The binder, an antibody Fv, covers a patch of the YolD-like protein from Bacillales made up of a turn between two strands, a neighbouring strand, and helical segments bearing acidic side chains.

Target: MRQLNLFELEFEQHQPKFQLMDTVKVILIDEQLDSETYHYRKFYEAHIINKAGEITNIHISPAGVTYEVDIYGAKYYLLEEELI

Starting design: VH: EVQLLESGGGLVQPGGSLRLSCAASGFTVSSYAMSWVRQAPGKGLEWVSSIQSRNGSTYYADSVKGRFTISRDNSKNTLYLQMNSLRAEDTAVYYCARHTPFYESGGYYMDVWGQGTTVTVSS VL: QAVLTQPASLSASPGASASLTCTLRSGINVDDYGIYWYQQKPGSPPQYLLRYFSESIKQQGSGVPSRFSGSKDASANAGILLISGLQSEDEADYYCMIETPTHIVFGGGTKLTVL

Co-folded model of the target and the binder:
Amino acid sequence: MRQLNLFELEFEQHQPKFQLMDTVKVILIDEQLDSETYHYRKFYEAHIINKAGEITNIHISPAGVTYEVDIYGAKYYLLEEELI
Amino acid sequence: EVQLLESGGGLVQPGGSLRLSCAASGFTVSSYAMSWVRQAPGKGLEWVSSIQSRNGSTYYADSVKGRFTISRDNSKNTLYLQMNSLRAEDTAVYYCARHTPFYESGGYYMDVWGQGTTVTVSS
Amino acid sequence: QAVLTQPASLSASPGASASLTCTLRSGINVDDYGIYWYQQKPGSPPQYLLRYFSESIKQQGSGVPSRFSGSKDASANAGILLISGLQSEDEADYYCMIETPTHIVFGGGTKLTVL
Repeated sequence: MRQLNLFELEFEQHQPKFQLMDTVKVILIDEQLDSETYHYRKFYEAHIINKAGEITNIHISPAGVTYEVDIYGAKYYLLEEELI
Repeated sequence: EVQLLESGGGLVQPGGSLRLSCAASGFTVSSYAMSWVRQAPGKGLEWVSSIQSRNGSTYYADSVKGRFTISRDNSKNTLYLQMNSLRAEDTAVYYCARHTPFYESGGYYMDVWGQGTTVTVSS
Repeated sequence: QAVLTQPASLSASPGASASLTCTLRSGINVDDYGIYWYQQKPGSPPQYLLRYFSESIKQQGSGVPSRFSGSKDASANAGILLISGLQSEDEADYYCMIETPTHIVFGGGTKLTVL
């Protein structure tokens, strides 16, 4: 809640797909959609793929939307396209 | 080696148009959020526009909305800024910048910058 | 009123510390924002230094010396960049930045002189 502010509510052009405290499952992003994120996860963080976690923070900016997800007590920063 | 090279700056009259290009090498432009940031002579940095990776959503500073259009051509690995209805206050060095991959910090700081291209709007 | 206000200039001696402030406009609470800092030397594009949201949510740019650090002064509604052990190479322009869902906003910048 503290992550939201007046500027974040000013334009409703983009609403996040998920909310704080949601339980989500990590999927491997389509390589054709984002090959760099695909390779990063597959090479460095394969252990979180298909795991569930809880959203603990949401970052929204003109550069993108990023979810902070707690998976087994560690925090990861994931795209909307990496979560179901 | 990751590089950004801006081009297309020049002298233009008020009301004119100009298209800036930012050629990217060492990475795929569509895989990153990209921004244009300008700096008027002797002044500070001003964010102009951003385009998000993947979905291509675009965002503009209020001062340029409706006059400037950010776009990219993935086949040329190039970012563009189409500038229409130019005004004297648009005179600046224009930088293109790549935002970080989000997964290192949870934020989108601009980690790679070009050297800039100069736009002068003068009668 | 500007969204972010920085003093135009600051001077400090080699070996001393400099505290650069970035004050948010009334009605915008510094506690709600990550404060990003960029350094710019003459003739060069800006370079990222660090981001500070809180002591548990902060990040140092790659290769940025630990003598650069971020903090906040909530009573002044300001982000702070602290540069300790000042060196001549720290003479530069420094910009703070915040982001909202729809806008990226820079401060006006502070010229730091080391003398």

Residues are numbered sequentially along each chain. At the outset, target Pro62 and Ala63 in the turn lie among several antibody side chains, while heavy-chain loops reach target Asp34, Glu36 and Glu81. All structures and binding effects here are computed by a predictive model, not measured.

Q: Is predicted binding to the target enhanced by heavy-chain S57N and E104D?

A: Yes, it is predicted to be enhanced. Neither position, in CDR-H2 and CDR-H3 respectively, holds a lasting contact before or after, and heavy-chain Phe102 loses some packing, so the contacts do not explain the gain. Both substitutions enter the working design.

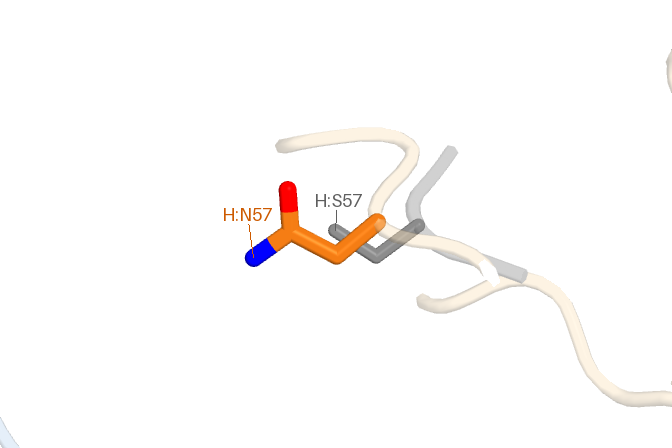
Heavy-chain S57N, with the old side chain gray and the new one orange; target residues, blue in close-ups, are too distant to appear here. Each close-up shows one of several predicted models, with close polar atoms joined by dashes; the text goes by what most predictions agree on, which may be fewer bonds.

Q: Do heavy-chain Y103V and light-chain I28V make the modelled association less stable?

A: Yes, far less stable in the model, which finds no reliable placement. In CDR-H3, Tyr103 hydrogen-bonds to target Thr37 and rests against target Tyr40, whereas CDR-L1 Ile28 only grazes target Asn5. Valine lacks tyrosine's reach and hydroxyl, a plausible cause, though the substitutions are not separated.

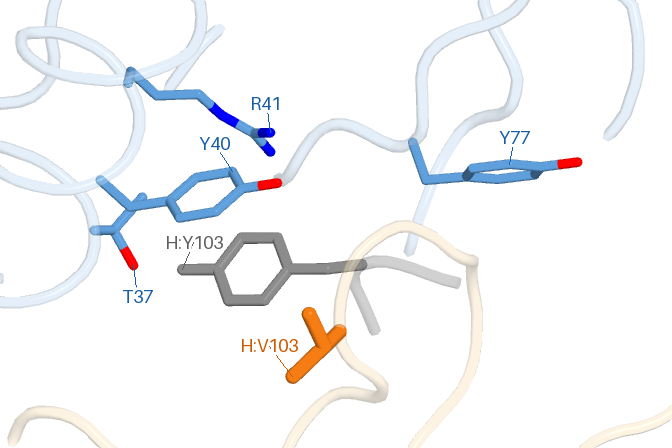
Heavy-chain Y103V beside target Thr37, Tyr40 and Arg41.

Q: Is light-chain T102H predicted to be a gain-of-affinity substitution?

A: No, it greatly reduces predicted affinity. Thr102 in CDR-L3 hydrogen-bonds to target Glu10, and the variant has no dependable pose. The bulkier histidine may not fit where the small hydroxyl does.

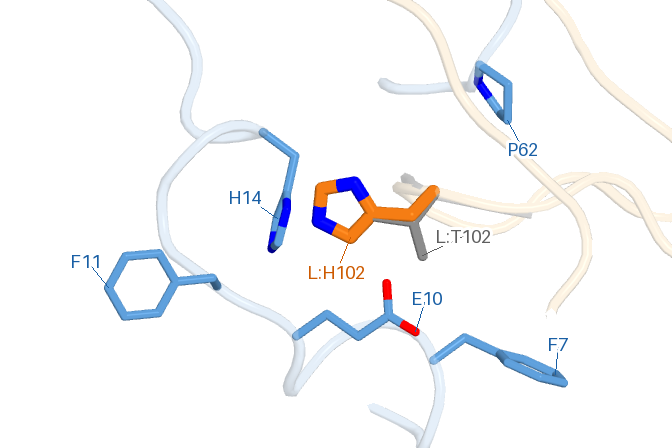
Light-chain T102H near target Phe7, Glu10 and His14.

Q: Does heavy-chain G106P sacrifice computed binding strength?

A: No, computed strength improves greatly. Gly106 in CDR-H3 has no consistent partner, but proline lies against target His59, Thr66 and Tyr77. The binder shifts, gaining hydrogen bonds from heavy-chain Tyr103 to target Thr37 and Arg41 and from heavy-chain Thr58 to target His14, while light-chain Glu99 loses its bond to target His59. Proline probably stiffens the loop while offering nonpolar surface to the strands. It joins the working design.

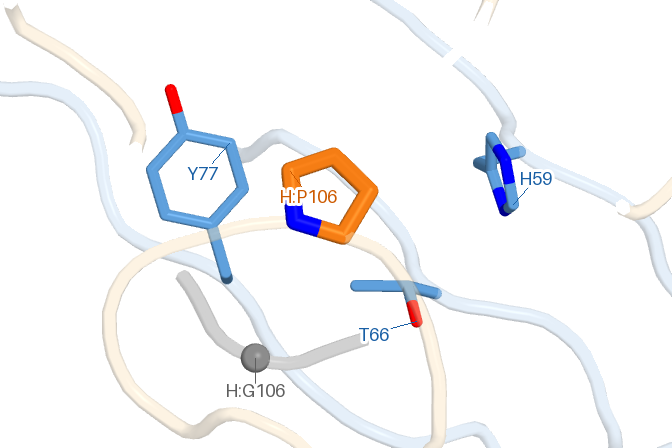
Heavy-chain G106P with target His59, Thr66 and Tyr77.

Q: Do heavy-chain P106Y and Y108L enhance predicted binding?

A: No, predicted binding is sharply diminished, with no trustworthy pose. The pair removes that proline along with CDR-H3 Tyr108, which covers target Ala63 and Gly64 and hydrogen-bonds to the target Val65 backbone. A looser loop or leucine's lack of a hydroxyl could be responsible.

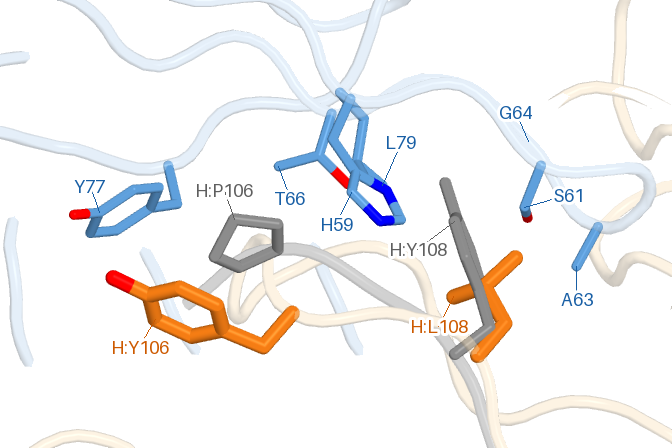
Heavy-chain P106Y and Y108L near target His59, Ala63, Gly64 and Tyr77.

Q: Is the modelled association less stable with heavy-chain P101F and light-chain E99L?

A: Yes, modelled stability falls steeply, leaving the placement uncertain. Heavy-chain Pro101 touches target Leu79, and light-chain Glu99 hydrogen-bonds to target Ser61. Phenylalanine may crowd the first site, and leucine cannot supply the bond at the second.

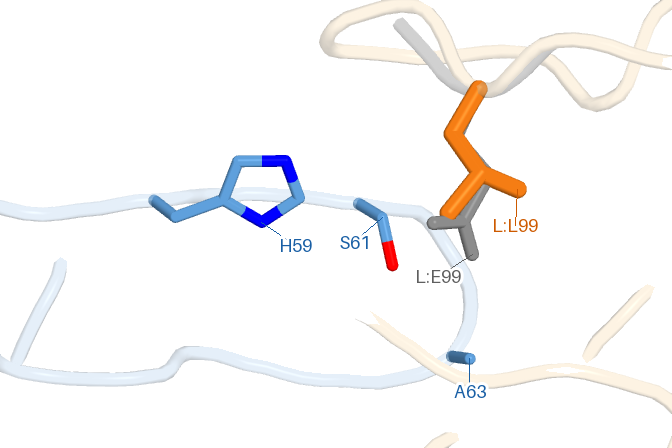
Light-chain E99L beside target His59, Ser61 and Ala63.

Q: Do heavy-chain Y103F and Y108F with light-chain T100V bring a predicted gain of affinity?

A: No, they reduce predicted affinity substantially. Each substitution removes a hydroxyl while roughly keeping shape. The binder moves, and all three positions lose steady contact, including that of CDR-L3 Thr100 with target Phe7. Both tyrosines make side-chain hydrogen bonds in the working design, suggesting that rings alone are insufficient, although no single hydroxyl is tested.

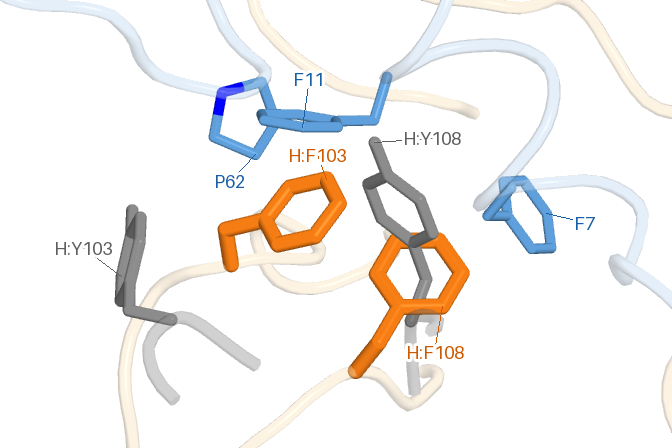
Heavy-chain Y103F and Y108F, with target Phe7, Phe11 and Pro62.

Q: Do heavy-chain R54L, Y59P and Y103E sacrifice expected binding strength?

A: Yes, much of the expected strength is lost, and no convincing pose emerges. In CDR-H2, Arg54 bonds to the target Leu33 backbone and adjoins target Glu81, while Tyr59 meets target His14 and Pro62. This step removes two aromatic rings and makes the binder more negative near an acidic surface; either could hurt.

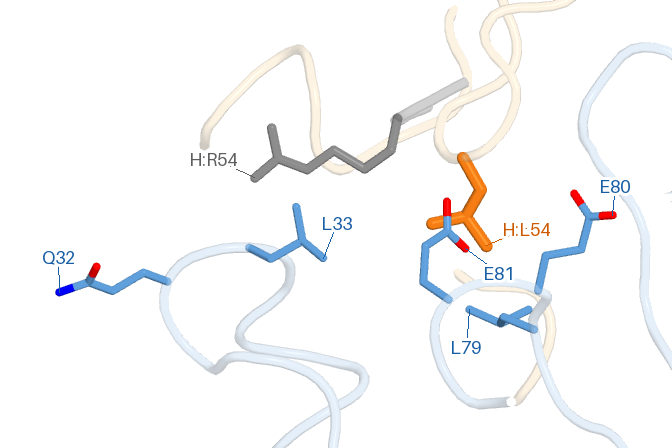
Heavy-chain R54L near target Leu33, Leu79 and Glu81.

Q: Is modelled binding enhanced in the heavy-chain Y108R variant?

A: No, modelled binding is greatly diminished. Arginine retains tyrosine's partners and adds hydrogen bonds to target Ala63 and Thr66. However, the binder shifts, and heavy-chain Asn57 and Thr58 release target His14. Extra local bonds apparently need not improve the whole interface.

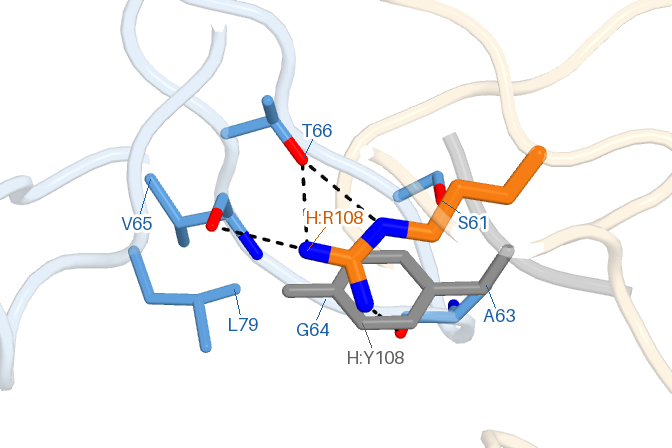
Heavy-chain Y108R with target Ala63, Gly64, Val65 and Thr66.

Q: Does heavy-chain S105Y make the predicted association less stable?

A: Yes, it is predicted to become less stable. Serine and tyrosine at this CDR-H3 position both merely brush target Thr66 and Tyr77. Contacts appear elsewhere, including heavy-chain Tyr108 against target Leu79, so the decline has no evident explanation in the contacts.

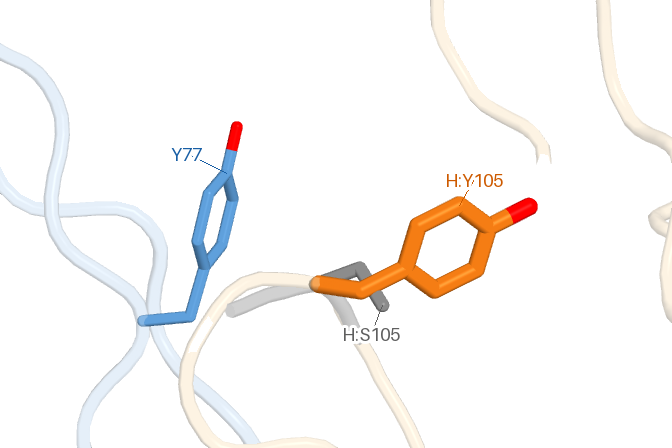
Heavy-chain S105Y beside target Tyr77.

Q: Is heavy-chain S50Y with light-chain G27K and P101Y a gain-of-affinity combination in the model?

A: No, modelled affinity drops heavily, and the pose is unresolved. Heavy-chain Ser50 sits against target Pro62, and light-chain Pro101 against target Gln3, Asn5 and Ile60; light-chain Gly27 has no regular partner. Tyrosine may be too large for either contact site.

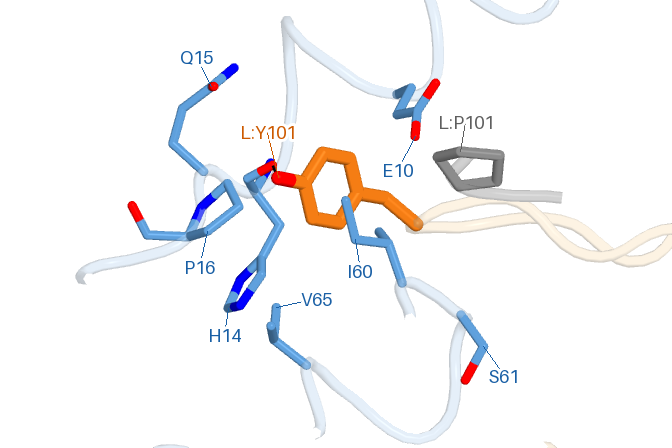
Light-chain P101Y near target Glu10, His14 and Ile60.

Q: Is computed strength sacrificed by heavy-chain T100R, Y103L and Y108A?

A: Yes, computed strength falls severely, without a credible pose. Heavy-chain Thr100 only skims target Glu36. Arginine could in principle pair with that acid, but any benefit is probably outweighed by losing the rings and hydroxyls of both CDR-H3 tyrosines.

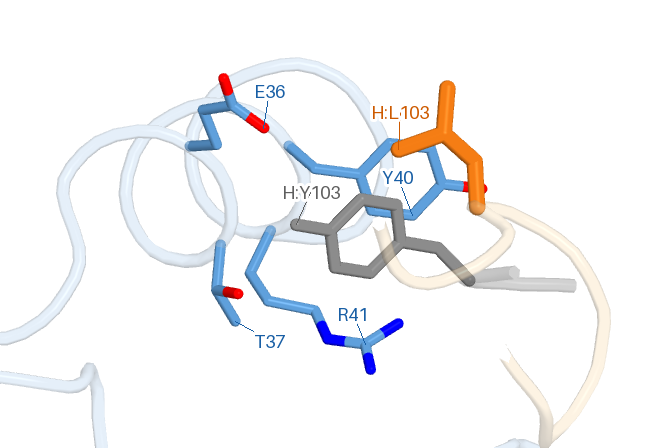
Heavy-chain Y103L with target Glu36, Thr37, Tyr40 and Arg41.

Q: Is predicted binding enhanced by heavy-chain Y32N and S105F?

A: No, it is predicted to be much diminished, and the binder cannot be placed reliably. Tyr32 in CDR-H1 leans on and hydrogen-bonds to target Glu36, which the shorter asparagine may not reach. Phenylalanine also resembles the unfavorable tyrosine at heavy-chain 105, so either substitution could contribute.

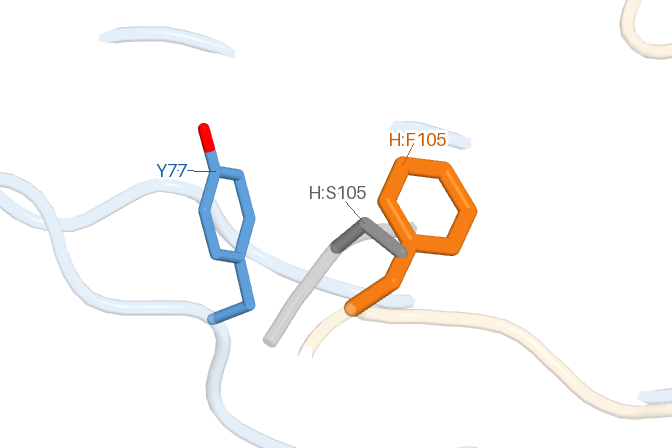
Heavy-chain S105F beside target Tyr77.

Q: Do heavy-chain Q52H and light-chain E99D destabilize the modelled association?

A: Yes, the modelled association becomes far less stable. Gln52 in CDR-H2 bonds to the backbone of target Ser61 and Pro62 and lines the turn; histidine touches only target Gly64. Light-chain Asp99 keeps the bond to target Ser61 and adds one to target His59. The binder shifts and loses heavy-chain contacts with target His14, perhaps because the rigid histidine ring suits the turn poorly.

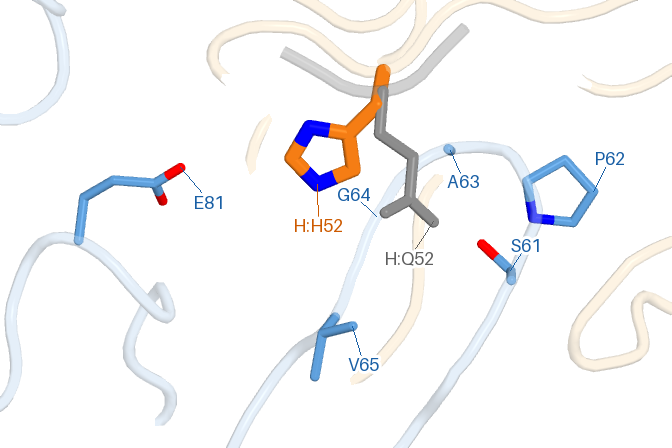
Heavy-chain Q52H near target Ser61, Pro62, Ala63 and Gly64.

Q: Do heavy-chain Y32K and Q52T with light-chain I104Y yield a predicted gain of affinity?

A: Yes, predicted affinity improves. Heavy-chain Lys32 gives up the hydrogen bond to target Glu36 but stays against it and forms a salt bridge with target Asp34. Heavy-chain Thr52 loses glutamine's backbone bonds and touches only target Ala63. In CDR-L3, Tyr104 keeps isoleucine's contact with target Pro62 and adds a bond to the target Ala63 backbone, while Glu99 regains target His59. The new polar pairings may outweigh those lost, though credit cannot be divided. All three substitutions enter the working design.

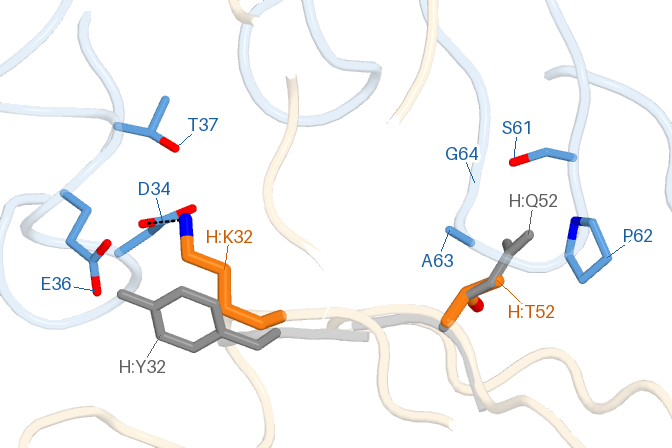
Heavy-chain Y32K and Q52T with target Asp34, Glu36, Pro62 and Ala63.

Q: Does heavy-chain S53F sacrifice predicted binding strength?

A: No, predicted strength is roughly preserved. Ser53 in CDR-H2 hydrogen-bonds to target Glu81, whereas phenylalanine spreads over target Ile29, Asp34, Leu79 and Glu81. Added packing seems to balance the lost bond, and the working design keeps serine.

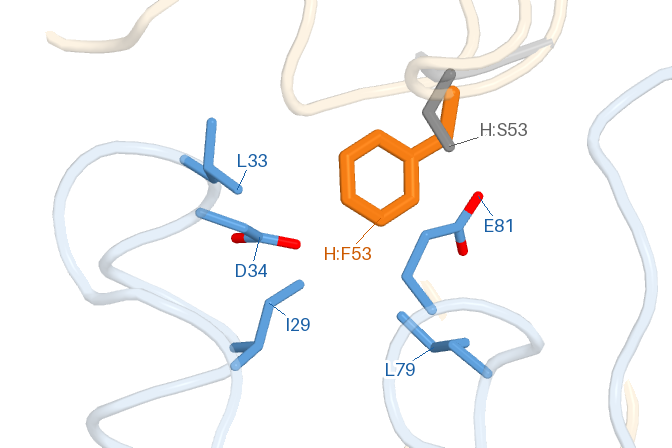
Heavy-chain S53F among target Ile29, Asp34, Leu79 and Glu81.

The best design overall carries heavy-chain Y32K, Q52T, S57N, E104D and G106P with light-chain I104Y. It is predicted to bind far better than the starting design, with a confidently modelled interface.

Final design: VH: EVQLLESGGGLVQPGGSLRLSCAASGFTVSSKAMSWVRQAPGKGLEWVSSITSRNGNTYYADSVKGRFTISRDNSKNTLYLQMNSLRAEDTAVYYCARHTPFYDSPGYYMDVWGQGTTVTVSS VL: QAVLTQPASLSASPGASASLTCTLRSGINVDDYGIYWYQQKPGSPPQYLLRYFSESIKQQGSGVPSRFSGSKDASANAGILLISGLQSEDEADYYCMIETPTHYVFGGGTKLTVL

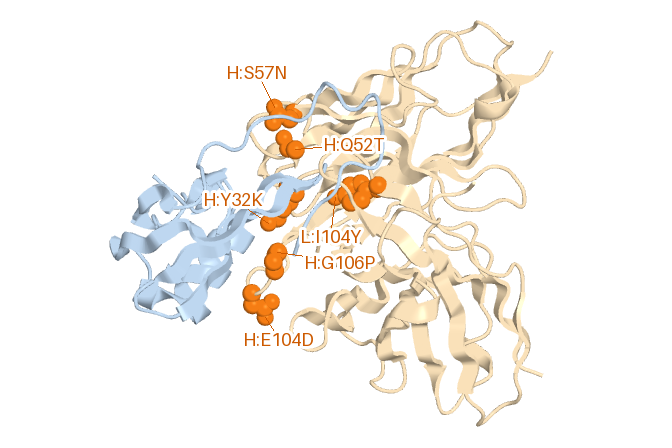
The final complex, with the target pale blue, the binder pale orange and side chains that differ from the start as orange spheres.

The predictions favor a CDR-H3 with proline at heavy-chain 106 against the target's strands, the only gain traced to a single substitution. They also favor tyrosines at heavy-chain 103 and 108, combining packing with hydrogen bonds to target Thr37 and Val65, although position 103 is only ever changed alongside others.

Around target Pro62 and Ala63, the preferred arrangement has small side chains at heavy-chain 50 and 52 and tyrosine at light-chain 104. The target's acidic patch is met by heavy-chain Lys32, Arg54 and Arg98, while heavy-chain 53 accepts serine or phenylalanine. The predictions argue against aromatic bulk at heavy-chain 105, histidine at light-chain 102, and replacing heavy-chain Tyr103 or Tyr108, even where the replacement makes more hydrogen bonds.